# An antibody against a Methanobrevibacter cofactor biosynthesis domain

The target is a dinitrogenase iron-molybdenum cofactor biosynthesis domain-containing protein from Methanobrevibacter, and the sequence used here may be one domain of it. The site spans helices, strands and loops, with many acidic side chains among hydrophobic ones. The binder is an antibody Fv.

Target sequence: MRLAVASSDGKNVNLHFGKAKSIFIFDFDEEGNNKVFVEKRTVEFVLGQKHQWMKTLNTISDCDVVICVQAGFKSKFGIEESGLKLVEDEGPIDEVINRYIEHYKFMRNPL

Starting design: VH: QVQLVQSGAEVKKPGSSVKVSCKASGGTFSSYYMHWVRQAPGQGLEWIGMIILRLGGTNYNQKFKGRATITADKSTSTAYMELSSLRSEDTAVYYCARRSSPFSRLFAYWGQGTLVTVSS VL: QIQLTQSPSSLSASVGDRVTITCSASSSVFTLYWYQQKPGKAPKAWIYYTSTLASGVPSRFSGSGSGTDYTLTISSLQPEDFATYYCQQDFRLPYTFGGGTKVEIK

Backbone model:
Amino acid sequence: MRLAVASSDGKNVNLHFGKAKSIFIFDFDEEGNNKVFVEKRTVEFVLGQKHQWMKTLNTISDCDVVICVQAGFKSKFGIEESGLKLVEDEGPIDEVINRYIEHYKFMRNPL
Amino acid sequence: QVQLVQSGAEVKKPGSSVKVSCKASGGTFSSYYMHWVRQAPGQGLEWIGMIILRLGGTNYNQKFKGRATITADKSTSTAYMELSSLRSEDTAVYYCARRSSPFSRLFAYWGQGTLVTVSS
Amino acid sequence: QIQLTQSPSSLSASVGDRVTITCSASSSVFTLYWYQQKPGKAPKAWIYYTSTLASGVPSRFSGSGSGTDYTLTISSLQPEDFATYYCQQDFRLPYTFGGGTKVEIK
Repeated sequence: MRLAVASSDGKNVNLHFGKAKSIFIFDFDEEGNNKVFVEKRTVEFVLGQKHQWMKTLNTISDCDVVICVQAGFKSKFGIEESGLKLVEDEGPIDEVINRYIEHYKFMRNPL
Repeated sequence: QVQLVQSGAEVKKPGSSVKVSCKASGGTFSSYYMHWVRQAPGQGLEWIGMIILRLGGTNYNQKFKGRATITADKSTSTAYMELSSLRSEDTAVYYCARRSSPFSRLFAYWGQGTLVTVSS
Repeated sequence: QIQLTQSPSSLSASVGDRVTITCSASSSVFTLYWYQQKPGKAPKAWIYYTSTLASGVPSRFSGSGSGTDYTLTISSLQPEDFATYYCQQDFRLPYTFGGGTKVEIK
């Protein structure tokens, strides 16, 4: 499972999906364990170009989940059409990731 | 369940282009990604790139950026890979491939392959 | 990009032999996939997540490794195991494959 985190500093989830110039990539095994930092990616925005959220999607085409503060209506549509899971959350990356991983583990093994 | 059927073998001259098709059947085209991989004779496998089938967004191996163009037509459940400025070293079998699930990046479904021969 | 180096490039072994194929990554990949390919056929998914056998793969096959060094082992080689085996990493784009190991039966 690969998570994309919209972060300007690698410490906090603090970026909007369509404005995220940097994305931090994390891997987990199938059980949601063994977190590994993969890399930082830069999203290249072209001045005067529309559809900046599409460039973010293309940058994370190998990911399963994206975590950002907020995604606009068009971005949410594109995220859905790519099969990517959207998580809107903010704060320290480790805390945000842990909240999602607890949710993921619960959804795999309910009651 | 999912079947990937590719277009037939092609013989091309250096400097020309080739466009290989891959039609999905036996499932839905709503699987989110299609990948292209090639294999030169007696050589290993090489990932060319991928497409987000519903949106048309692409990601390419930098080696092929500027020469490879991956497109899709969801009305016909068909993906395409076009390679331009062909050279003899582009002689290969070209495969389309798909992952088995959203949690595995393993290519579980492959087309039968399309041999492209580039000769003068 | 991450380079995968397979060793050996080819081998010949007798039925019943233990065969080990190695795949070495230029940097840590944390998991690895293996494919089996027979002449004229597309590759088949064989081992995923380093050690999990794909459906229908005989139990004589096993995978192991971590970091940069991974192995595929056939505990008792059978005639139907004649094929080329490829490793693949999915840790970083572009996805890359090893050069292959051709297994021939004596």

All structures here are modelled, so every effect on binding is a prediction and not a measurement. Residues are numbered sequentially along each chain, without an antibody numbering scheme.

## Around target Glu81 and the strands

What does heavy-chain Arg54→Asn do to the starting design? It is predicted to be harmful and is not kept. In CDR-H2, Arg54 lies against target Glu81 and forms a salt bridge with it. The variant cannot be placed reliably, but a shorter, neutral side chain would plausibly give up that attraction.

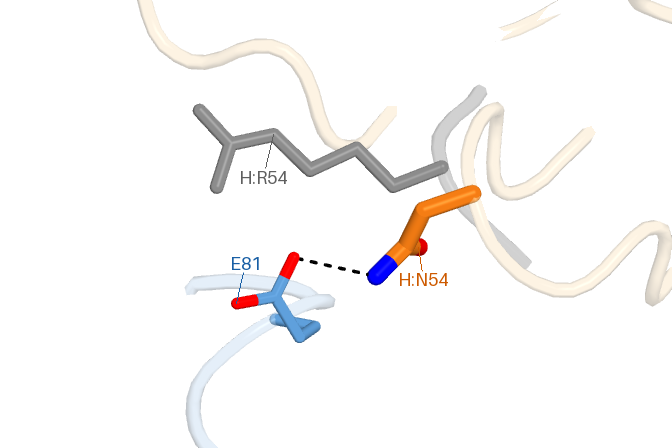
Heavy-chain Arg54→Asn beside target Glu81, with the old side chain gray, the new one orange and the target blue. Each close-up shows one of several predicted models, with close polar atoms joined by dashes; the discussion ignores those that don't recur across predictions.

How do heavy-chain Arg99→Tyr and light-chain Phe91→Trp fare together? They underperform badly in silico, leaving the start as the running best. Arg99 in CDR-H3 only grazes target Asp62 and Asp64. Phe91 in CDR-L3 rests on target Val36 and Val38 while its backbone hydrogen-bonds to Arg2. Lost charge or added bulk could be responsible, but there is no dependable structure to examine.

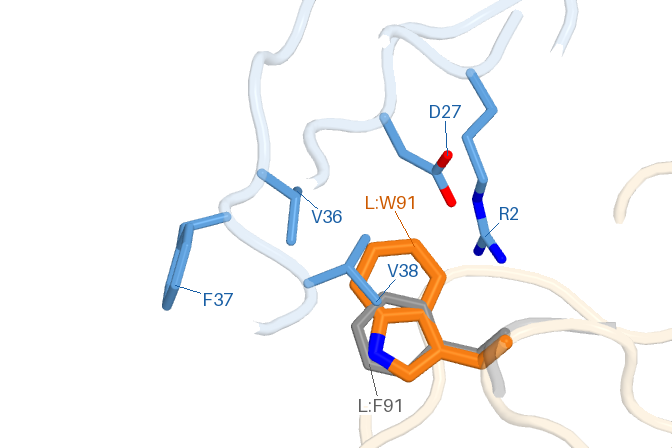
Light-chain Phe91→Trp, laid onto the earlier pose near target Arg2, Val36 and Val38.

What follows from heavy-chain Tyr32→Lys with light-chain Thr52→Lys? The pair is expected to enhance affinity and enters the running best. In CDR-L2, Thr52 has no steady contact, whereas Lys52 forms salt bridges with target Glu30 and Glu31. In CDR-H1, Lys32 keeps the tyrosine's contact with target Glu81 and Ser82, though not Gly83.

Elsewhere, light-chain Arg92 gains a salt bridge to target Glu39, and heavy-chain Tyr33 loses its hydrogen bond to the target Ser82 backbone. Better charge pairing is a likely explanation, though neither lysine is tested alone.

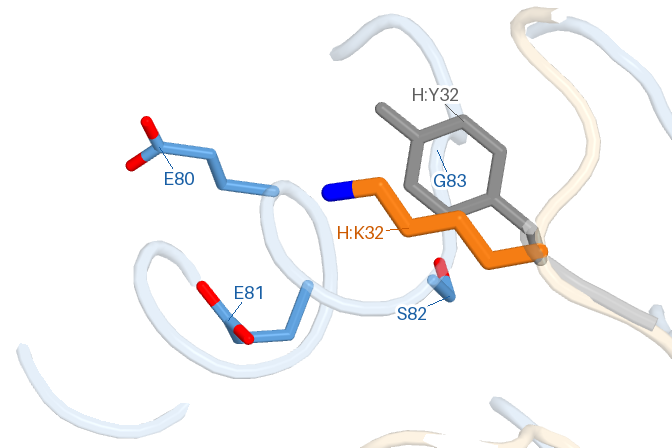
Heavy-chain Tyr32→Lys beside target Glu80, Glu81, Ser82 and Gly83.

## From target Met54 to Asp64

What happens with heavy-chain Tyr33→Pro, Met50→Arg, Arg54→Leu and Thr58→Ala? This step is far inferior by the score and is dropped. Beforehand, Tyr33 and Met50 lean on target Ser61, Arg54 pairs with Glu81, and Thr58 brushes Asn58. The new contacts are uncertain. Proline may distort CDR-H1, and leucine cannot form a salt bridge, but the effects cannot be separated.

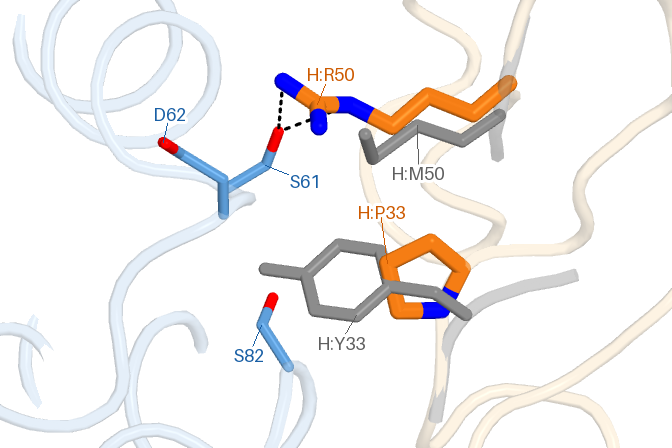
Heavy-chain Met50→Arg and Tyr33→Pro near target Ser61, Asp62 and Ser82.

How does heavy-chain Gly57→Ile compare? It is predicted to be harmless but no real gain, so the running best keeps glycine. In CDR-H2, glycine scarcely reaches the target helix, while isoleucine settles against its Met54, Leu57 and Asn58. Heavy-chain Met50 also gains contact with target Asp62. Other changes may offset this: heavy-chain Asn59 loses its hydrogen bond to the target Asn58 backbone, and heavy-chain Arg105 stops pressing against target Arg2.

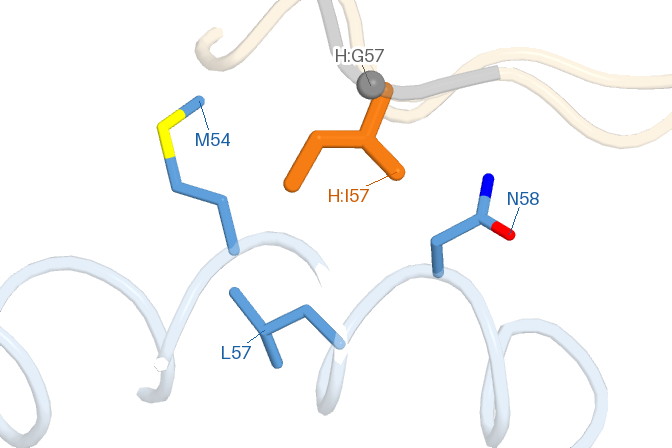
Heavy-chain Gly57→Ile beside target Met54, Leu57 and Asn58.

What is the effect of heavy-chain Arg105→Lys? It is expected to reduce affinity, so arginine stays. This CDR-H3 residue forms a salt bridge with target Asp27 while lying against the like-charged Arg2. The lysine variant has no trustworthy pose. Since the charge is unchanged, arginine's reach or its broader hydrogen-bonding group probably matters.

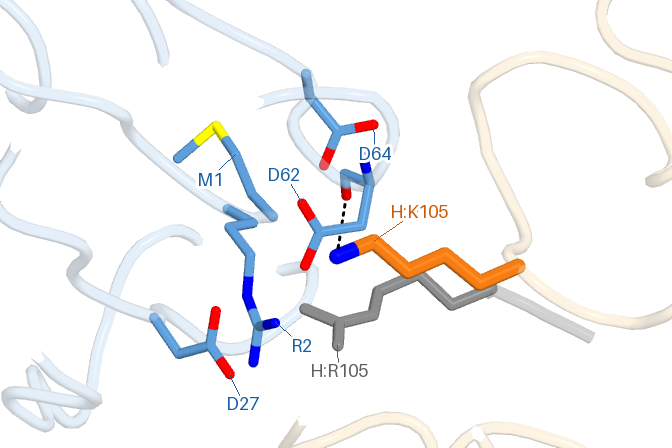
Heavy-chain Arg105→Lys among target Arg2, Asp27, Asp62 and Asp64.

And heavy-chain Tyr33→Leu? It outperforms the running best in silico by a wide margin and replaces it. Tyrosine rests on target Ser61, whereas leucine only skims Ser61 and Ser82, so the benefit seems indirect.

Heavy-chain Lys32 now reaches target Gly83, and heavy-chain Met50 meets target Asp62. Heavy-chain Arg105 gains a hydrogen bond to the Asp62 backbone, giving up its packing against target Arg2 and its salt bridge with Asp27. Heavy-chain Asn59 loses its hydrogen bond to target Ser61. The smaller side chain may let the surrounding loops seat better.

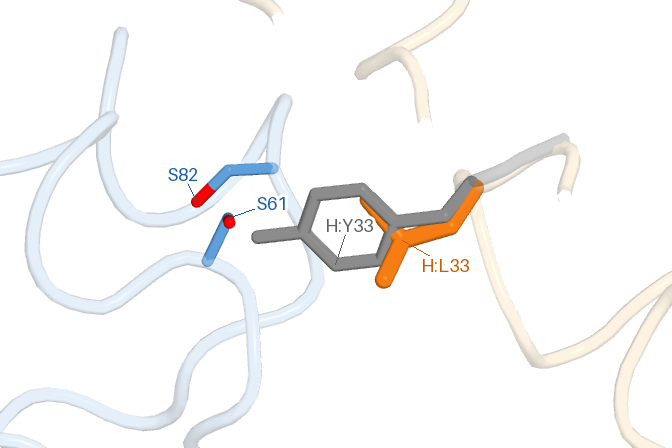
Heavy-chain Tyr33→Leu beside target Ser61 and Ser82.

## The acidic patches and the strand surface

What comes of heavy-chain Asn59→Gln with light-chain Phe30→Tyr, Lys52→Leu and Tyr95→Ile? The combination is predicted to be very harmful and is discarded. Phe30 in CDR-L1 covers target Asp27, Phe28, Asp29, Asn34 and Val36, but tyrosine retains only Val36. Leu52 forfeits the salt bridges to target Glu30 and Glu31, and Ile95 loses a faint contact with Asp62.

Gln59 does hydrogen-bond to target Ser61 and the Asn58 backbone, which asparagine only grazes here. The light-chain losses probably outweigh that gain.

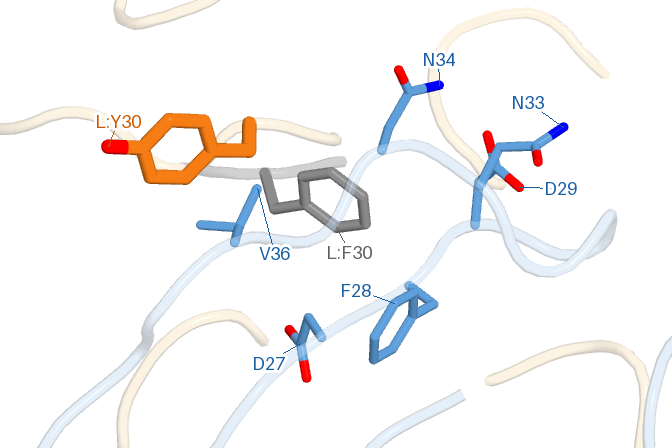
Light-chain Phe30→Tyr near target Asp27, Phe28, Asp29, Asn34 and Val36.

Where do heavy-chain Met50→Arg and Thr58→Ala with light-chain Phe30→Val and Leu93→Pro lead? They are far inferior by the score, and none is adopted. In the running best, Met50 touches target Ser61 and Asp62, Leu93 also meets Asp62, Thr58 skims Asn58, and Phe30 covers its broad patch. The variant's placement is unclear. Valine may be too small for that patch, and arginine or proline may disturb the fit near Asp62.

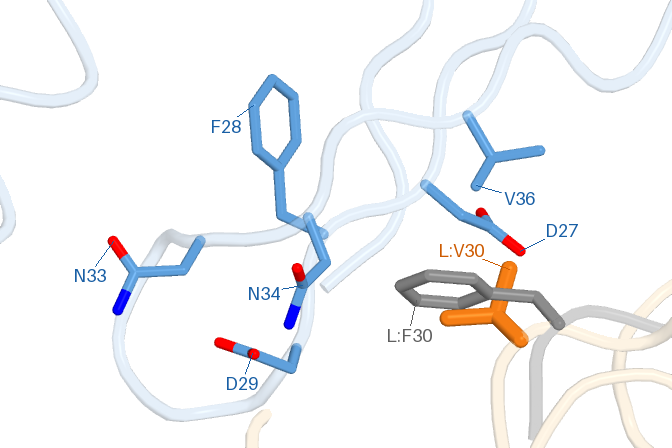
Light-chain Phe30→Val near target Asp27, Phe28, Asp29, Asn34 and Val36.

What about heavy-chain Lys32→Arg, Leu55→Lys and Arg99→Asn with light-chain Tyr95→Thr? This step is expected to reduce affinity sharply, and the running best stands. By now Lys32 hydrogen-bonds to the target Glu80 backbone and lies along Glu81 to Gly83. Leu55 sits against target Gly78 and Glu81, while Arg99 and Tyr95 brush Asp62. No reliable complex emerges, so the contacts cannot identify the cause.

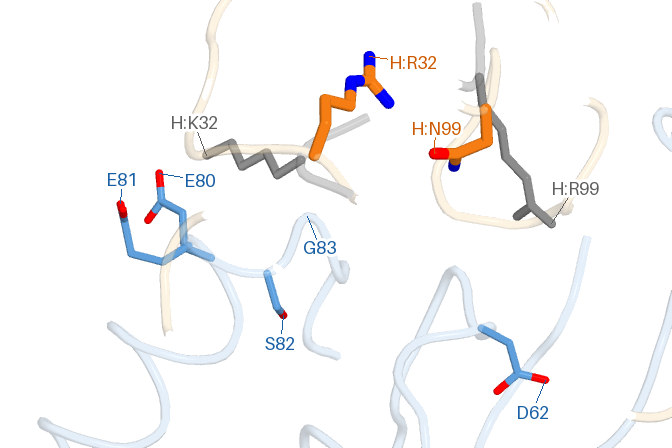
Heavy-chain Lys32→Arg and Arg99→Asn, laid onto the earlier pose near target Asp62 and Glu80 to Gly83.

How does heavy-chain Arg54→Asn behave in the present background? It underperforms in silico again, and arginine is retained. This time the model shows asparagine touching target Glu81 and hydrogen-bonding to it. Contact survives while the salt bridge disappears, which suggests that the charge itself is valuable.

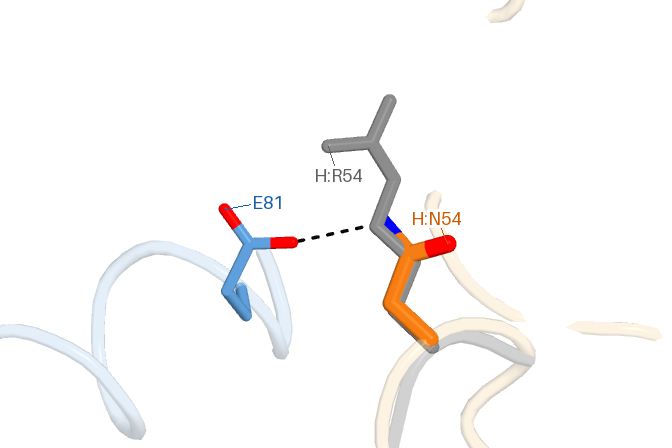
Heavy-chain Arg54→Asn beside target Glu81.

What results from heavy-chain Lys32→Ser and Arg105→Gln with light-chain Phe91→Asp and Tyr95→Phe? They are predicted to be strongly harmful and are left behind. Lys32 had lain along target Glu80 to Gly83, Arg105 had bonded to the Asp62 backbone and paired with Asp64, Phe91 had covered Val36 and Val38, and Tyr95 had grazed Asp62. The new geometry is unresolved, but removing positive charges and placing a carboxylate by valines should suit this surface poorly.

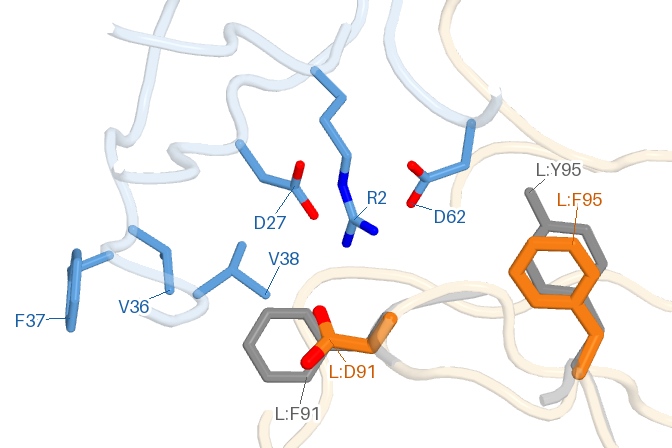
Light-chain Phe91→Asp and Tyr95→Phe, laid onto the earlier pose near target Arg2, Val36, Val38 and Asp62.

How do light-chain Phe91→Asn and Leu93→Ile compare? They are much inferior by the score, so neither is kept. Ile93 preserves leucine's contact with target Asp62. Asn91, however, loses the packing against target Val36 and Val38 and the backbone hydrogen bond to Arg2, leaving only glancing contacts. Heavy-chain Phe103 also slips from target Met1 and Asp64, and heavy-chain Leu55 from target Glu81. Losing the aromatic ring is the likelier cause, although it is not isolated.

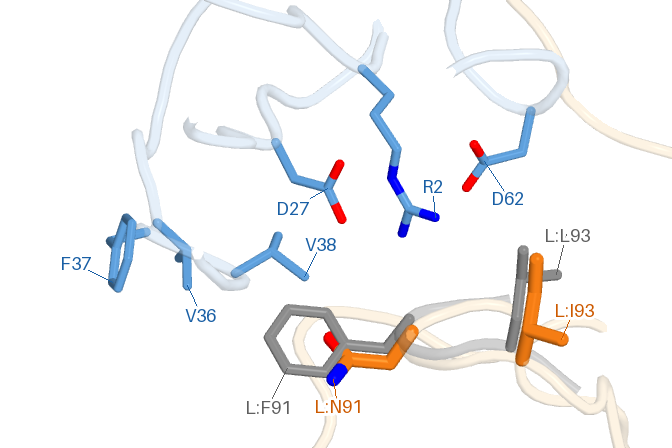
Light-chain Phe91→Asn and Leu93→Ile near target Arg2, Val36, Val38 and Asp62.

What do heavy-chain Leu33→Ile, Arg99→Trp and Arg105→Lys with light-chain Phe91→Leu do? They underperform severely in silico, and the running best is unchanged. Leu33 and Arg99 touch the target only lightly, whereas Arg105 engages target Asp62 and Asp64, and Phe91 covers the valines. No convincing pose results. Arg105→Lys was unfavorable alone and may contribute, as may the changes in bulk.

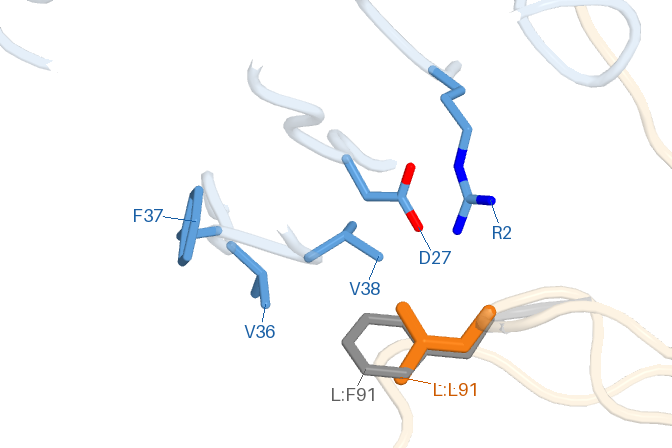
Light-chain Phe91→Leu, laid onto the earlier pose near target Arg2, Val36 and Val38.

## The target's Met54 helix and Glu39 strand

What is the outcome of heavy-chain Leu33→Ile, Gly57→Ile and Thr58→Ala with light-chain Arg92→His? The set is predicted to be helpful, and all of it enters the running best. Ile57 adds packing against target Met54, Leu57 and Asn58, while Ile33 and Ala58 remain marginal contacts. His92 gives up arginine's salt bridge to target Glu39 and its hydrogen bond to the Val38 backbone. Meanwhile, light-chain framework Tyr48 comes to touch and hydrogen-bond with target Glu30.

Gly57→Ile alone made no clear difference earlier, so the gain may depend on the combination or the changed background. The contacts do not settle this.

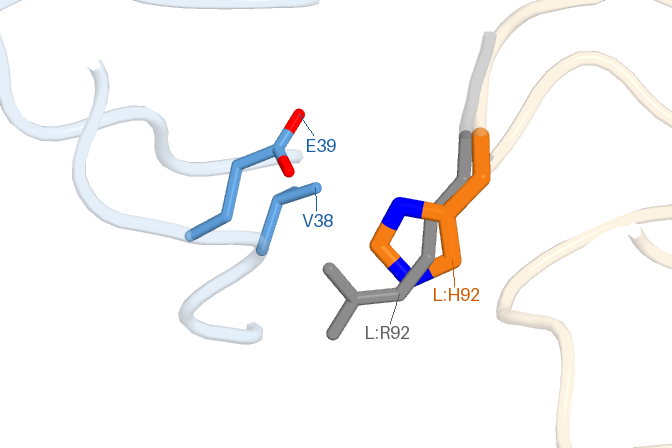
Light-chain Arg92→His beside target Val38 and Glu39.

What does heavy-chain Ile57→Trp bring? It is expected to reduce affinity greatly, so isoleucine stays. Tryptophan meets the same target residues, Met54, Leu57 and Asn58, but heavy-chain Leu55 loses target Gly78 and light-chain Phe30 loses target Asp29. Because glycine and isoleucine are both tolerated, the large ring may be shifting the whole antibody.

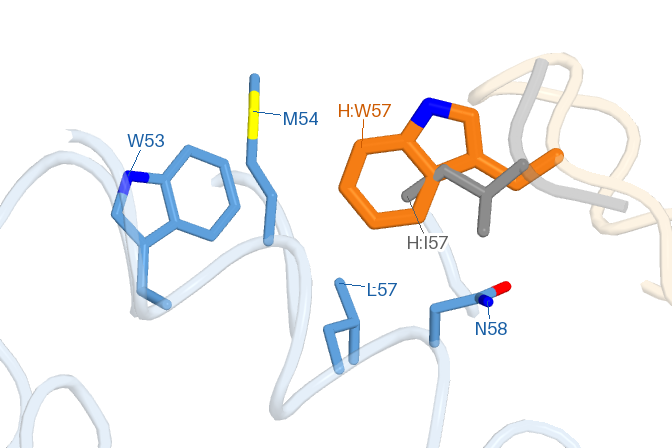
Heavy-chain Ile57→Trp beside target Trp53, Met54, Leu57 and Asn58.

## The whole interface

The best design overall carries heavy-chain Tyr32→Lys, Tyr33→Ile, Gly57→Ile and Thr58→Ala, with light-chain Thr52→Lys and Arg92→His. It far outperforms the start in silico, and its interface is modelled with confidence.

Final design: VH: QVQLVQSGAEVKKPGSSVKVSCKASGGTFSSKIMHWVRQAPGQGLEWIGMIILRLGIANYNQKFKGRATITADKSTSTAYMELSSLRSEDTAVYYCARRSSPFSRLFAYWGQGTLVTVSS VL: QIQLTQSPSSLSASVGDRVTITCSASSSVFTLYWYQQKPGKAPKAWIYYTSKLASGVPSRFSGSGSGTDYTLTISSLQPEDFATYYCQQDFHLPYTFGGGTKVEIK

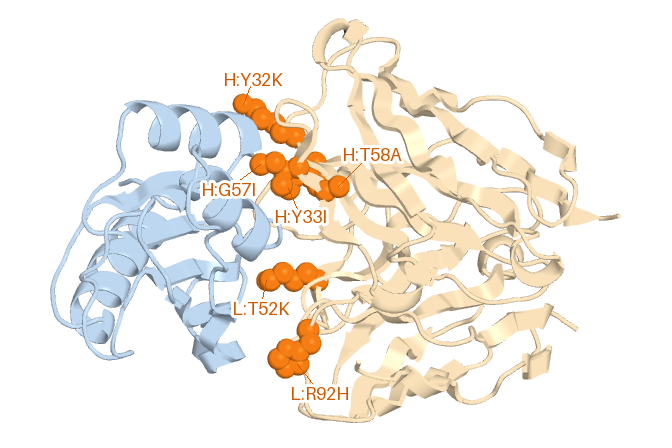
The final complex, with the target pale blue, the binder pale orange and side chains that differ from the start as orange spheres.

The predictions favor positive side chains facing the target's acidic patches: heavy-chain Arg54 at Glu81, heavy-chain Arg99 and Arg105 at Asp64, and light-chain Lys52 at Glu30 and Glu31. Heavy-chain Lys32 lies along the target from Glu80 to Gly83.

The favored designs also keep phenylalanines for packing: light-chain Phe91 on target Val36 and Val38, light-chain Phe30 on the neighboring patch, and heavy-chain Phe103 on target Met1, Val65 and Tyr104. Support for the light-chain pair comes from combined substitutions, and Phe103 is never varied. Heavy-chain position 33 favors a medium aliphatic side chain over tyrosine, and position 57 accommodates isoleucine.

The predictions argue against neutralizing heavy-chain Arg54, exchanging heavy-chain Arg105 even for lysine, placing tryptophan at heavy-chain position 57 and, less certainly, replacing light-chain Phe30 or Phe91.